# Side-chain replacements in a minibinder against a GT2 glycosyltransferase

The target was a GT2 family glycosyltransferase from Micromonosporaceae.

Target sequence: MRIGPRVATVVVNYRHYDDTVRCLTSLQASDTADQRVIVVDNTEREHHGPDLTDLLDPAVEVVSAGDNIGFAAGCNIGIRAALASSAEFVWLLNPDAVVSAQTLTRLLQTAEEHPDAGIVGSRILDGGHPARILFNGGVIKGHGSTYHADAGVFDPSVPDGTVRDVDYVTGACFLIRRETLRQIGLLSEDYFLYYEETDYCLRAQQAGWRTVLAPYSRVWHYKRSAGRYPPPYYVYYMCRNRMHFSKRFFTAPLSEIESELEAFVTCWLRQVATHAPQLRAGYEKLVELALADGRDGRLGRRDDLDALVSG

Starting minibinder: MILNREQQIEQLDDALEFLADENGYSEEFIEQLREEQIAKIDEMGDIPEKDLQEFIARMLTQHIIIR

Folding the sequences together gives this model.
């Protein structure tokens, strides 16, 4: 007889406490109560916000990181806590996500029916446009060029009744089998933000584990608006980490990897040029820096990004 | 199903409406993006609906910003 919950659910909080409360409230409506909930608080010690333990059910474990240590490092605190117990699965769930009563049940059913699936994800819908798909599986083309299947498509028009193999799933909903974690280890903390879940999916696949989407499992992602152009940290980490990711998993000249990334960069720079033209030159320098850091293996957290684009 | 130019632009316009609402883009930016995507559609010719959906998903992935 197994002692303790089958699932350790890990949510990494960064400042937006109302999002995390909403997320955890949706977990309480789940068809299964067979989960332990761990919130890792990446909010800086100096931030003047509410005490998260006062906002949440006392059964929820809260662990303070004391600083923004990045998504992967925050997740890894929760993963280590889960592995110290009897949990069979670790479920990474974004704090701005809302789940249905069936979300976890369908993830677990899929993992049970497919013991060779190391990672199981859900269809992600837009909380602001709840019939619109944001993500129905990750697709990798070329030497690491990623996109989200069915983005923008009307959810009821896309069939959902069979398990699907995908290249990656997002960290917004990411169920990991205990044996997969034992075999390949934790998320890579080198990324700080973005690509760490994609890296993990490819490492799992290299070790023989499938990455799949669970039929009828849905998550609504209430993304905060970035406005009309991306913030500096988004551009920096997406560029730097794509270089690092592609070098790790693909055999290609760096120029080909950079060429594939250029479509995204062109799009982002055009958004800046149109909506914040005074920042355009700074963003161009930021891209150059990100590509150089990725080529040269200068990874981890970088703090001066806003100052770089503002001059 | 193979989609002609008019059918492709119809699906593109639906996606642009979603994107404009999601990101708050100006009418000017949306029109510039539309003109660019139509030029790409003209280069592709008539294509299966699955291929158009992939084209649109790639565009949307480039524009949807996750914070």
């Amino acid at each position: 007889m197994r002692i303790g919950p089958r699932v350790a659910t890990v949510v990494v909080n960064y400042r937006h406490y109302d999002d995390t409360v909403r997320c955890l409230t949706s977990l309480q409506a789940s068809d299964t109560a067979d989960q332990r909930v761990i919130v890792v608080d990446n909010t800086e010690r100096e931030h003047h916000g509410p005490d998260l333990t006062d906002l949440l059910d006392p059964a929820v474990e809260v662990v303070s990181a004391g600083d923004n240590i990045g998504f992967a490092a925050g997740c890894n605190i929760g993963i280590r806590a889960a592995l110290a117990s009897s949990a069979e699965f670790v479920w990474l769930l974004n704090p701005d996500a809302v789940v249905s009563a069936q979300t976890l049940t369908r993830l677990l059913q899929t993992a049970e029916e497919h013991p060779d699936a190391g990672i199981v994800g859900s269809r992600i819908l837009d909380g602001g446009h709840p019939a619109r798909i944001l993500f129905n599986g990750g697709v990798i083309k070329g030497h690491g060029s990623t996109y989200h299947a069915d983005a923008g498509v009307f959810d009821p028009s896309v069939p959902d009744g069979t398990v699907r193999d995908v290249d990656y799933v997002t960290g917004a909903c990411f169920l990991i089998r205990r044996e997969t974690l034992r075999q390949i280890g934790l998320l890579s903390e080198d990324y700080f933000l973005y690509y760490e879940e994609t890296d993990y999916c490819l490492r799992a696949q290299q070790a023989g584990w499938r990455t799949v989407l669970a039929p009828y499992s849905r998550v609504w992602h209430y993304k905060r608006s970035a406005g009309r152009y991306p913030p500096p940290y988004y551009v920096y980490y997406m560029c730097r980490n794509r270089m690092h990711f592609s070098k790790r998993f693909f055999t290609a000249p760096l120029s080909e990897i950079e060429s594939e990334l250029e479509a995204f960069v062109t799009c982002w720079l055009r958004q800046v040029a149109t909506h914040a033209p005074q920042l355009r030159a700074g963003y161009e320098k930021l891209v150059e820096l990100a590509l150089a850091d990725g080529r040269d293996g200068r990874l981890g957290r970088r703090d001066d990004l806003d100052a770089l684009v503002s001059g | 199903m193979i989609l002609n130019r008019e059918q492709q632009i119809e699906q593109l316009d639906d996606a642009l409406e979603f994107l404009a609402d999601e990101n708050g883009y100006s009418e000017e930016f949306i029109e510039q993006l539309r003109e660019e995507q139509i030029a790409k559609i003209d280069e592709m010719g008539d294509i299966p609906e699955k291929d158009l959906q992939e084209f649109i998903a790639r565009m949307l992935t480039q524009h949807i910003i996750i914070r």

All structures and binding effects were computed rather than measured.

## 1. Positions 22, 57 and 63

With asparagine in place of Glu22, histidine in place of Ala57 and serine in place of His63, the binder's predicted engagement waned sharply. The original residues had respectively contacted target His129 and Lys223, Tyr147, and Cys267 and Gln271. No reliable pose emerged, and no single replacement could be blamed.

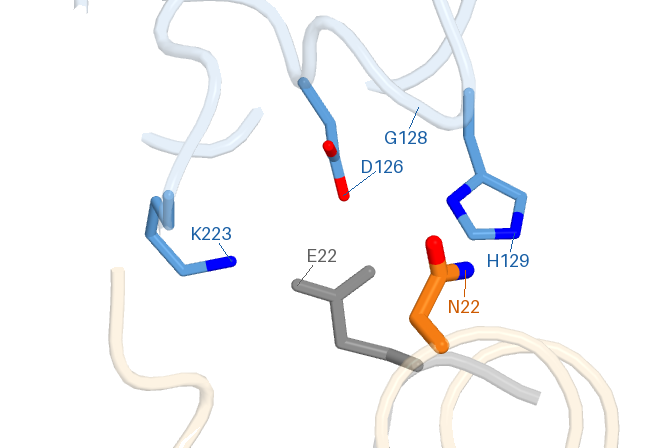
Asparagine (orange) in place of Glu22 (gray), overlaid on the parent pose beside target Asp126, His129 and Lys223 (blue). Dashes in these pictures mark polar contacts in a single prediction; a bond that most other predictions lack is treated as absent in the text.

## 2. Position 24

Aspartate in place of Gly24 was predicted to be affinity-enhancing. This loop residue kept its backbone hydrogen bond to target Arg228 and added packing and a salt bridge with it, probably explaining the gain. The mutant became the parent sequence.

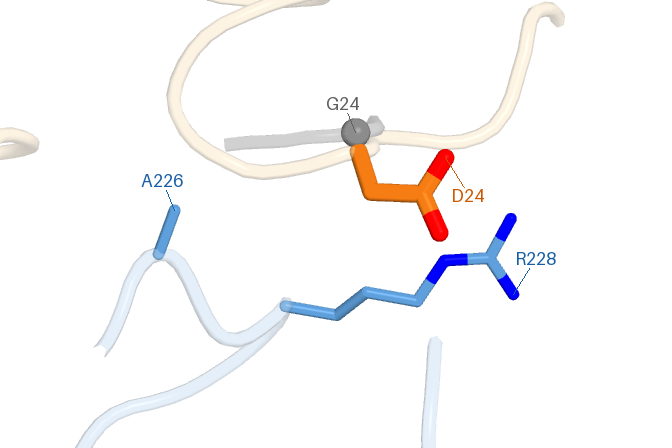
Aspartate in place of Gly24, beside target Ala226 and Arg228.

## 3. Position 62

With arginine in place of Gln62, the modelled interaction was strongly disfavoured. Glutamine had rested against target Phe264 and Cys267 and made a backbone hydrogen bond with Trp268. The mutant could not be placed confidently, leaving the cause unresolved.

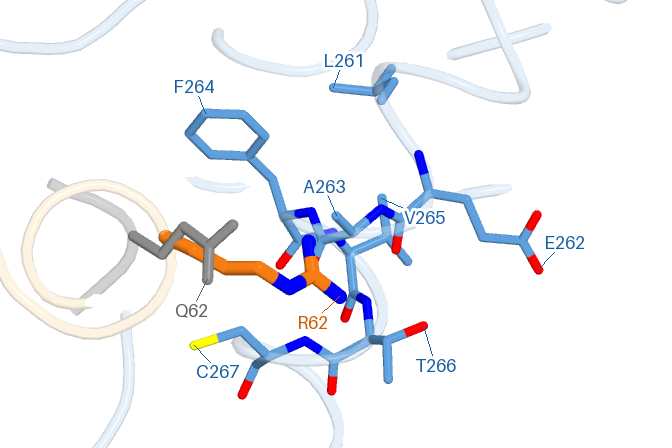
Arginine in place of Gln62, overlaid on the parent pose near target Ala263, Phe264 and Cys267.

## 4. Positions 14 and 54

The mutant with proline in place of Asp14 and aspartate in place of Glu54 looked, computationally, like a worse binder than its parent. The respective salt bridge to target Arg132 and hydrogen bond to Tyr147 disappeared, as did binder Glu22's hydrogen bond to target His129. Proline may have strained the first helix, and the shorter aspartate may have lacked reach.

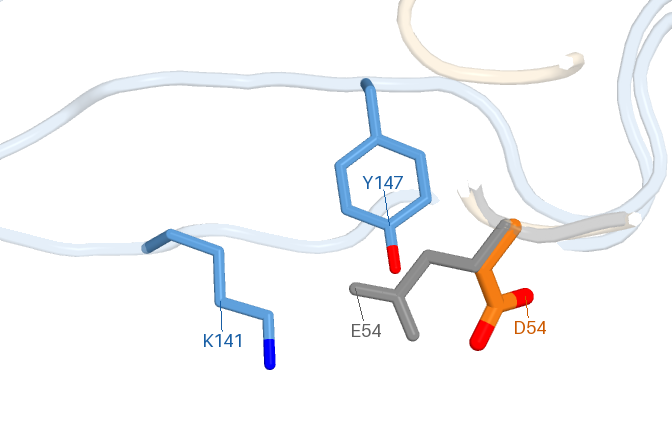
Aspartate in place of Glu54, beside target Lys141 and Tyr147.

## 5. Positions 57 and 66

When methionine was put in place of Ala57 and valine in place of Ile66, predicted affinity fell steeply. Alanine had lain against target Tyr147, while isoleucine had made a backbone hydrogen bond with Tyr194. Methionine may have crowded the interface, although no dependable pose was available to confirm this.

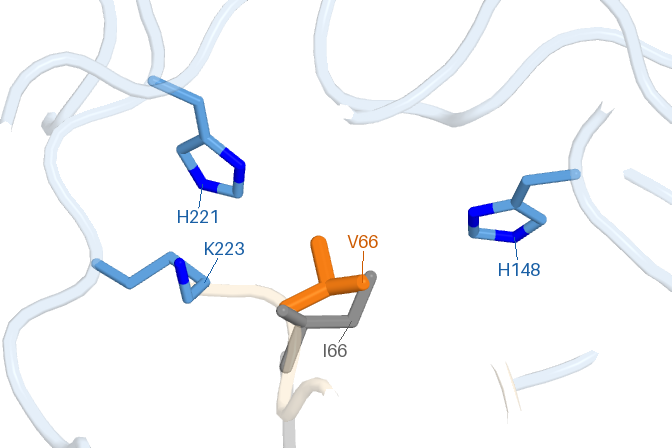
Valine in place of Ile66, overlaid on the parent pose near target His148, His221 and Lys223.

## 6. Position 62

With histidine in place of Gln62, predicted engagement persisted essentially unchanged. Histidine preserved the contacts with target Phe264, Cys267 and Trp268 and also reached Ala263, without evident benefit. The parent sequence was retained.

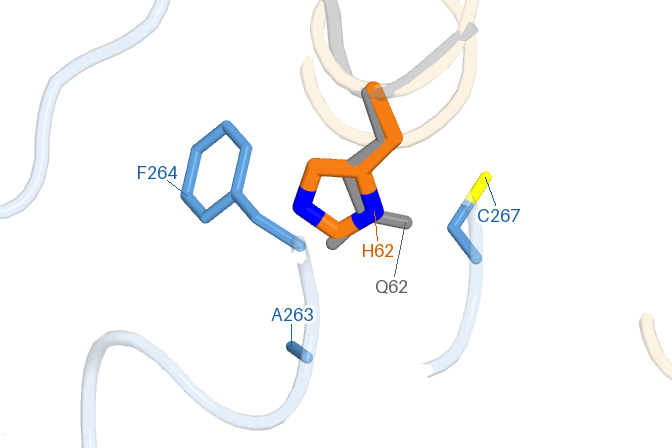
Histidine in place of Gln62, beside target Ala263, Phe264 and Cys267.

## 7. Positions 29 and 60

Leucine in place of Phe29, together with glutamate in place of Leu60, was computed to be strongly affinity-reducing. Phenylalanine had covered target Arg270, Gln271, Thr274 and His275, and the original leucine had met Ala151. Losing the ring or setting a charge against a nonpolar patch could each have been costly, but the mutant's pose was uncertain.

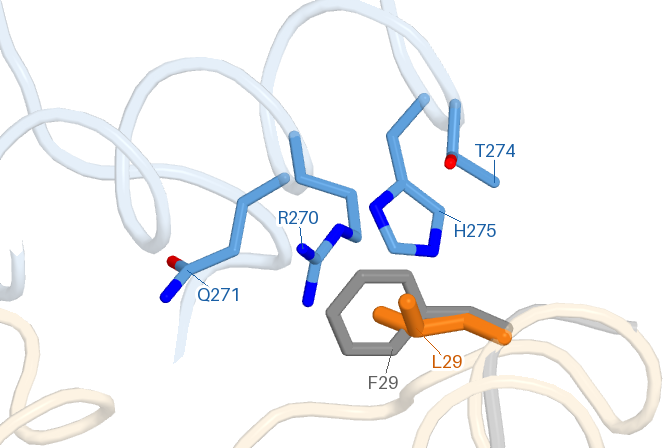
Leucine in place of Phe29, overlaid on the parent pose near target Arg270, Gln271, Thr274 and His275.

## 8. Positions 18, 25 and 32

With tryptophan in place of Phe18, serine in place of Tyr25 and aspartate in place of Gln32, the modelled interaction was favoured. Tryptophan kept phenylalanine's packing partners, reached target Leu134, and hydrogen-bonded to Asp126 and His129. Serine gave up tyrosine's contacts with target Arg228 and Gln271, although neighbouring binder Ser26 gained a hydrogen bond to target His275. Position 32 remained peripheral. The larger indole ring, with its hydrogen-bond donor, plausibly helped, but its contribution was not isolated. All three replacements were carried forward.

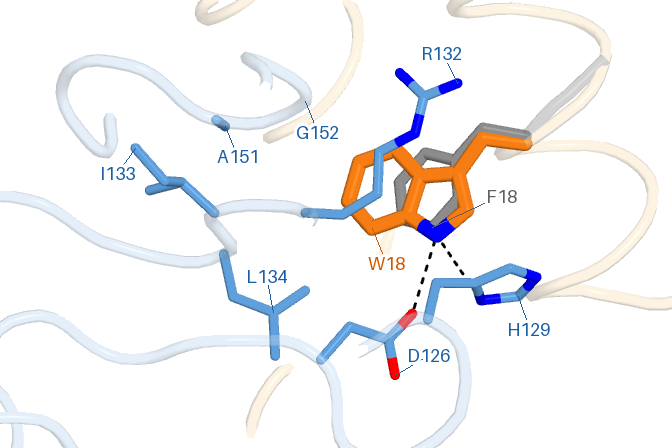
Tryptophan in place of Phe18, beside target Asp126, His129, Arg132 and Leu134.

## 9. Positions 33 and 60

The mutant with phenylalanine in place of Leu33 and glutamine in place of Leu60 was predicted to be a far worse binder than its parent. Leu33 had only grazed target Arg270, whereas Leu60 had packed against target Ala151. No trustworthy pose was found. As in mutant 7, polarity at position 60 was a possible cause, confounded by a second replacement.

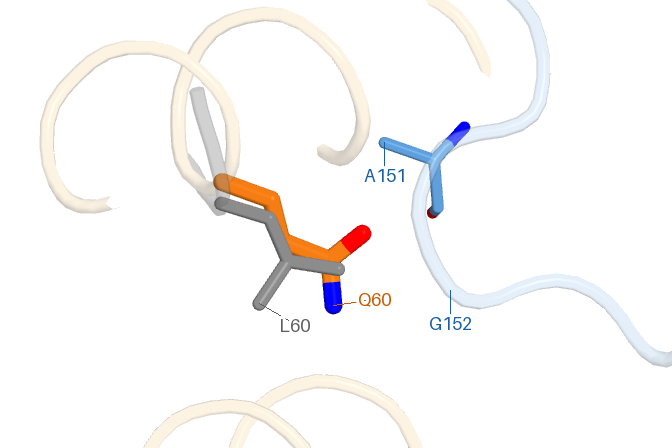
Glutamine in place of Leu60, beside target Ala151 and Gly152.

## 10. Position 57

When glycine was put in place of Ala57, predicted affinity held. Packing against target Tyr147 and Ala151 largely vanished, and binder Glu54 also released Tyr147. A new hydrogen bond from binder Gln62 to that tyrosine perhaps compensated. Alanine was retained.

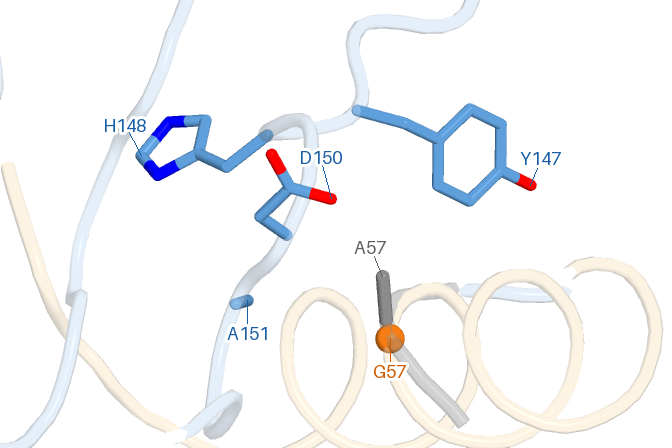
Glycine in place of Ala57, beside target Tyr147 and Ala151.

## 11. Position 24

With methionine in place of Asp24, computed engagement waned. The backbone hydrogen bond to target Arg228 survived, but the salt bridge and packing did not. Together with mutant 2, this suggested that negative charge mattered more than simply having a side chain.

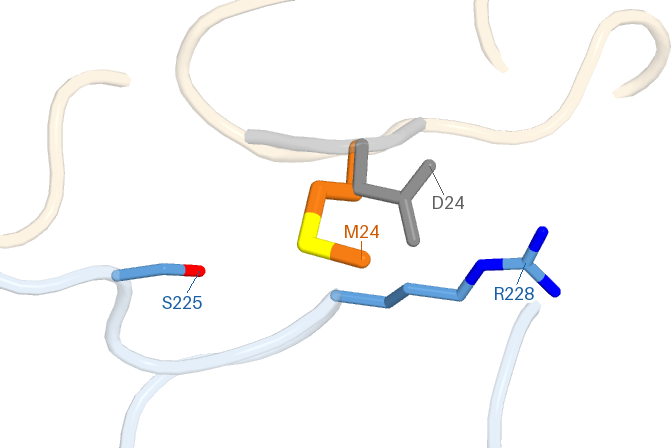
Methionine in place of Asp24, beside target Ser225 and Arg228.

## 12. Position 22

Tyrosine in place of Glu22 was predicted to be affinity-enhancing. Glutamate had formed a salt bridge with target Lys223 but lay near the like-charged Asp126. Tyrosine packed against both and against Leu134, with a backbone hydrogen bond to Lys223, which binder Asn23 now also bonded. Relieved repulsion and added packing apparently outweighed losing the salt bridge and binder Trp18's hydrogen bond to target His129. This mutant became the parent sequence.

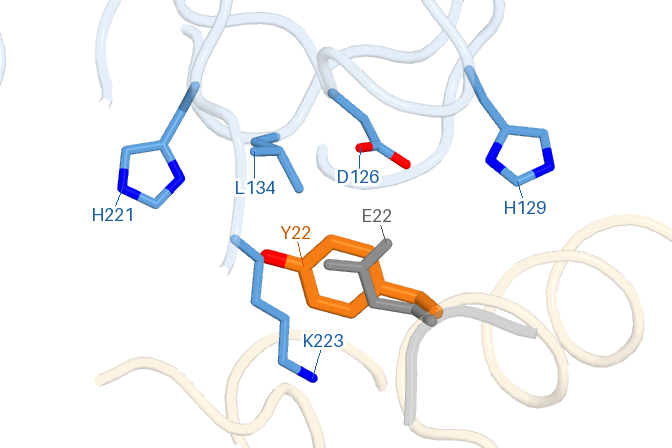
Tyrosine in place of Glu22, beside target Asp126, Leu134 and Lys223.

## 13. Position 36

With aspartate in place of Glu36, the modelled interaction was essentially unaffected. Either acid formed a salt bridge with target Arg270, suggesting that length mattered little here. Glutamate was kept.

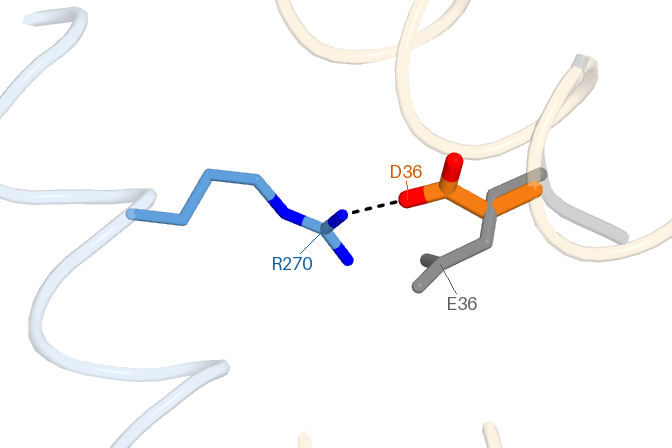
Aspartate in place of Glu36, beside target Arg270.

## 14. Positions 62 and 63

The mutant with arginine in place of Gln62 and phenylalanine in place of His63 looked, in prediction, like a better binder than its parent. Arginine kept glutamine's packing and added target Ala263 and a backbone hydrogen bond with Trp268. Phenylalanine stayed against target Cys267 and exchanged a backbone hydrogen bond with Gln271 for packing. Elsewhere, binder Ile64 and Ile65 gained packing while Trp18 lost some. Because arginine alone had fared badly in mutant 3, its effect probably depended on Phe63 or on the intervening replacements. Both were carried forward.

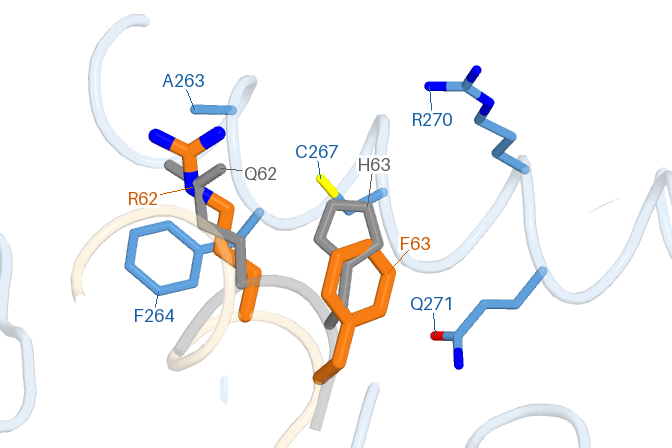
Arginine in place of Gln62 and phenylalanine in place of His63, beside target Ala263, Phe264, Cys267 and Gln271.

## 15. Position 67

When threonine was put in place of Arg67, predicted affinity held. Threonine stayed against target Tyr194 and hydrogen-bonded to Asn94, but packing with Phe71 and salt bridges to Glu196 and Glu197 were lost, along with backbone hydrogen bonds from binder positions 66 and 67. The contacts did not explain this tolerance. Arginine was retained.

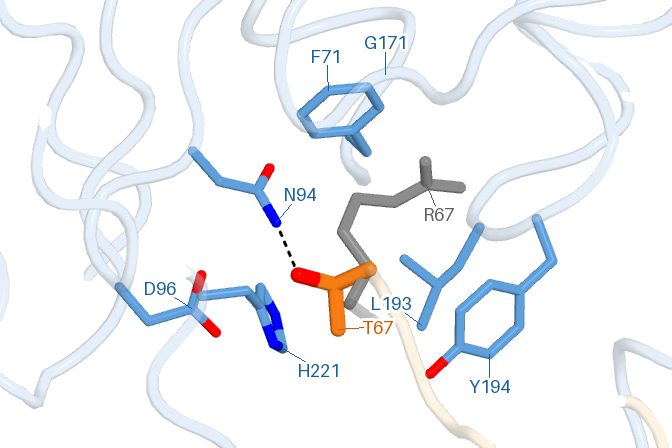
Threonine in place of Arg67, beside target Phe71, Asn94 and Tyr194.

## The resulting design and the target's preferences

Mutant 14 was the best overall, with predicted binding far better than that of the starting design.

Final sequence: MILNREQQIEQLDDALEWLADYNDSSEEFIEDLREEQIAKIDEMGDIPEKDLQEFIARMLTRFIIIR

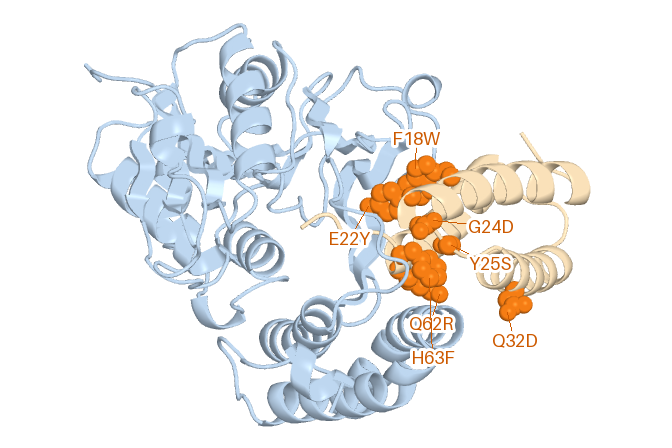
The final complex, with the target pale blue, the binder pale orange and side chains differing from the start as orange spheres.

The predictions favoured aromatic residues at binder positions 18 and 22, against target Asp126 and Leu134, and an acid at position 24, facing target Arg228. Single replacements supported Tyr22 and Asp24 directly. Binder Trp18 was favoured only in company with Ser25 and Asp32, and Arg62 with Phe63, the latter pair lying along the target helix around Cys267.

The models also favoured retaining binder Asp14 opposite target Arg132, Glu54 opposite Tyr147, aromatic Phe29 against the helix bearing Gln271, and nonpolar Leu60 against Ala151, although this evidence came from combined replacements. Binder position 57 accepted small residues, position 36 either acid, and position 67 arginine or threonine. The predictions argued against an acid at position 22, methionine at 24 and arginine introduced alone at 62, and more tentatively against proline at 14, bulk at 57 and polarity at 60.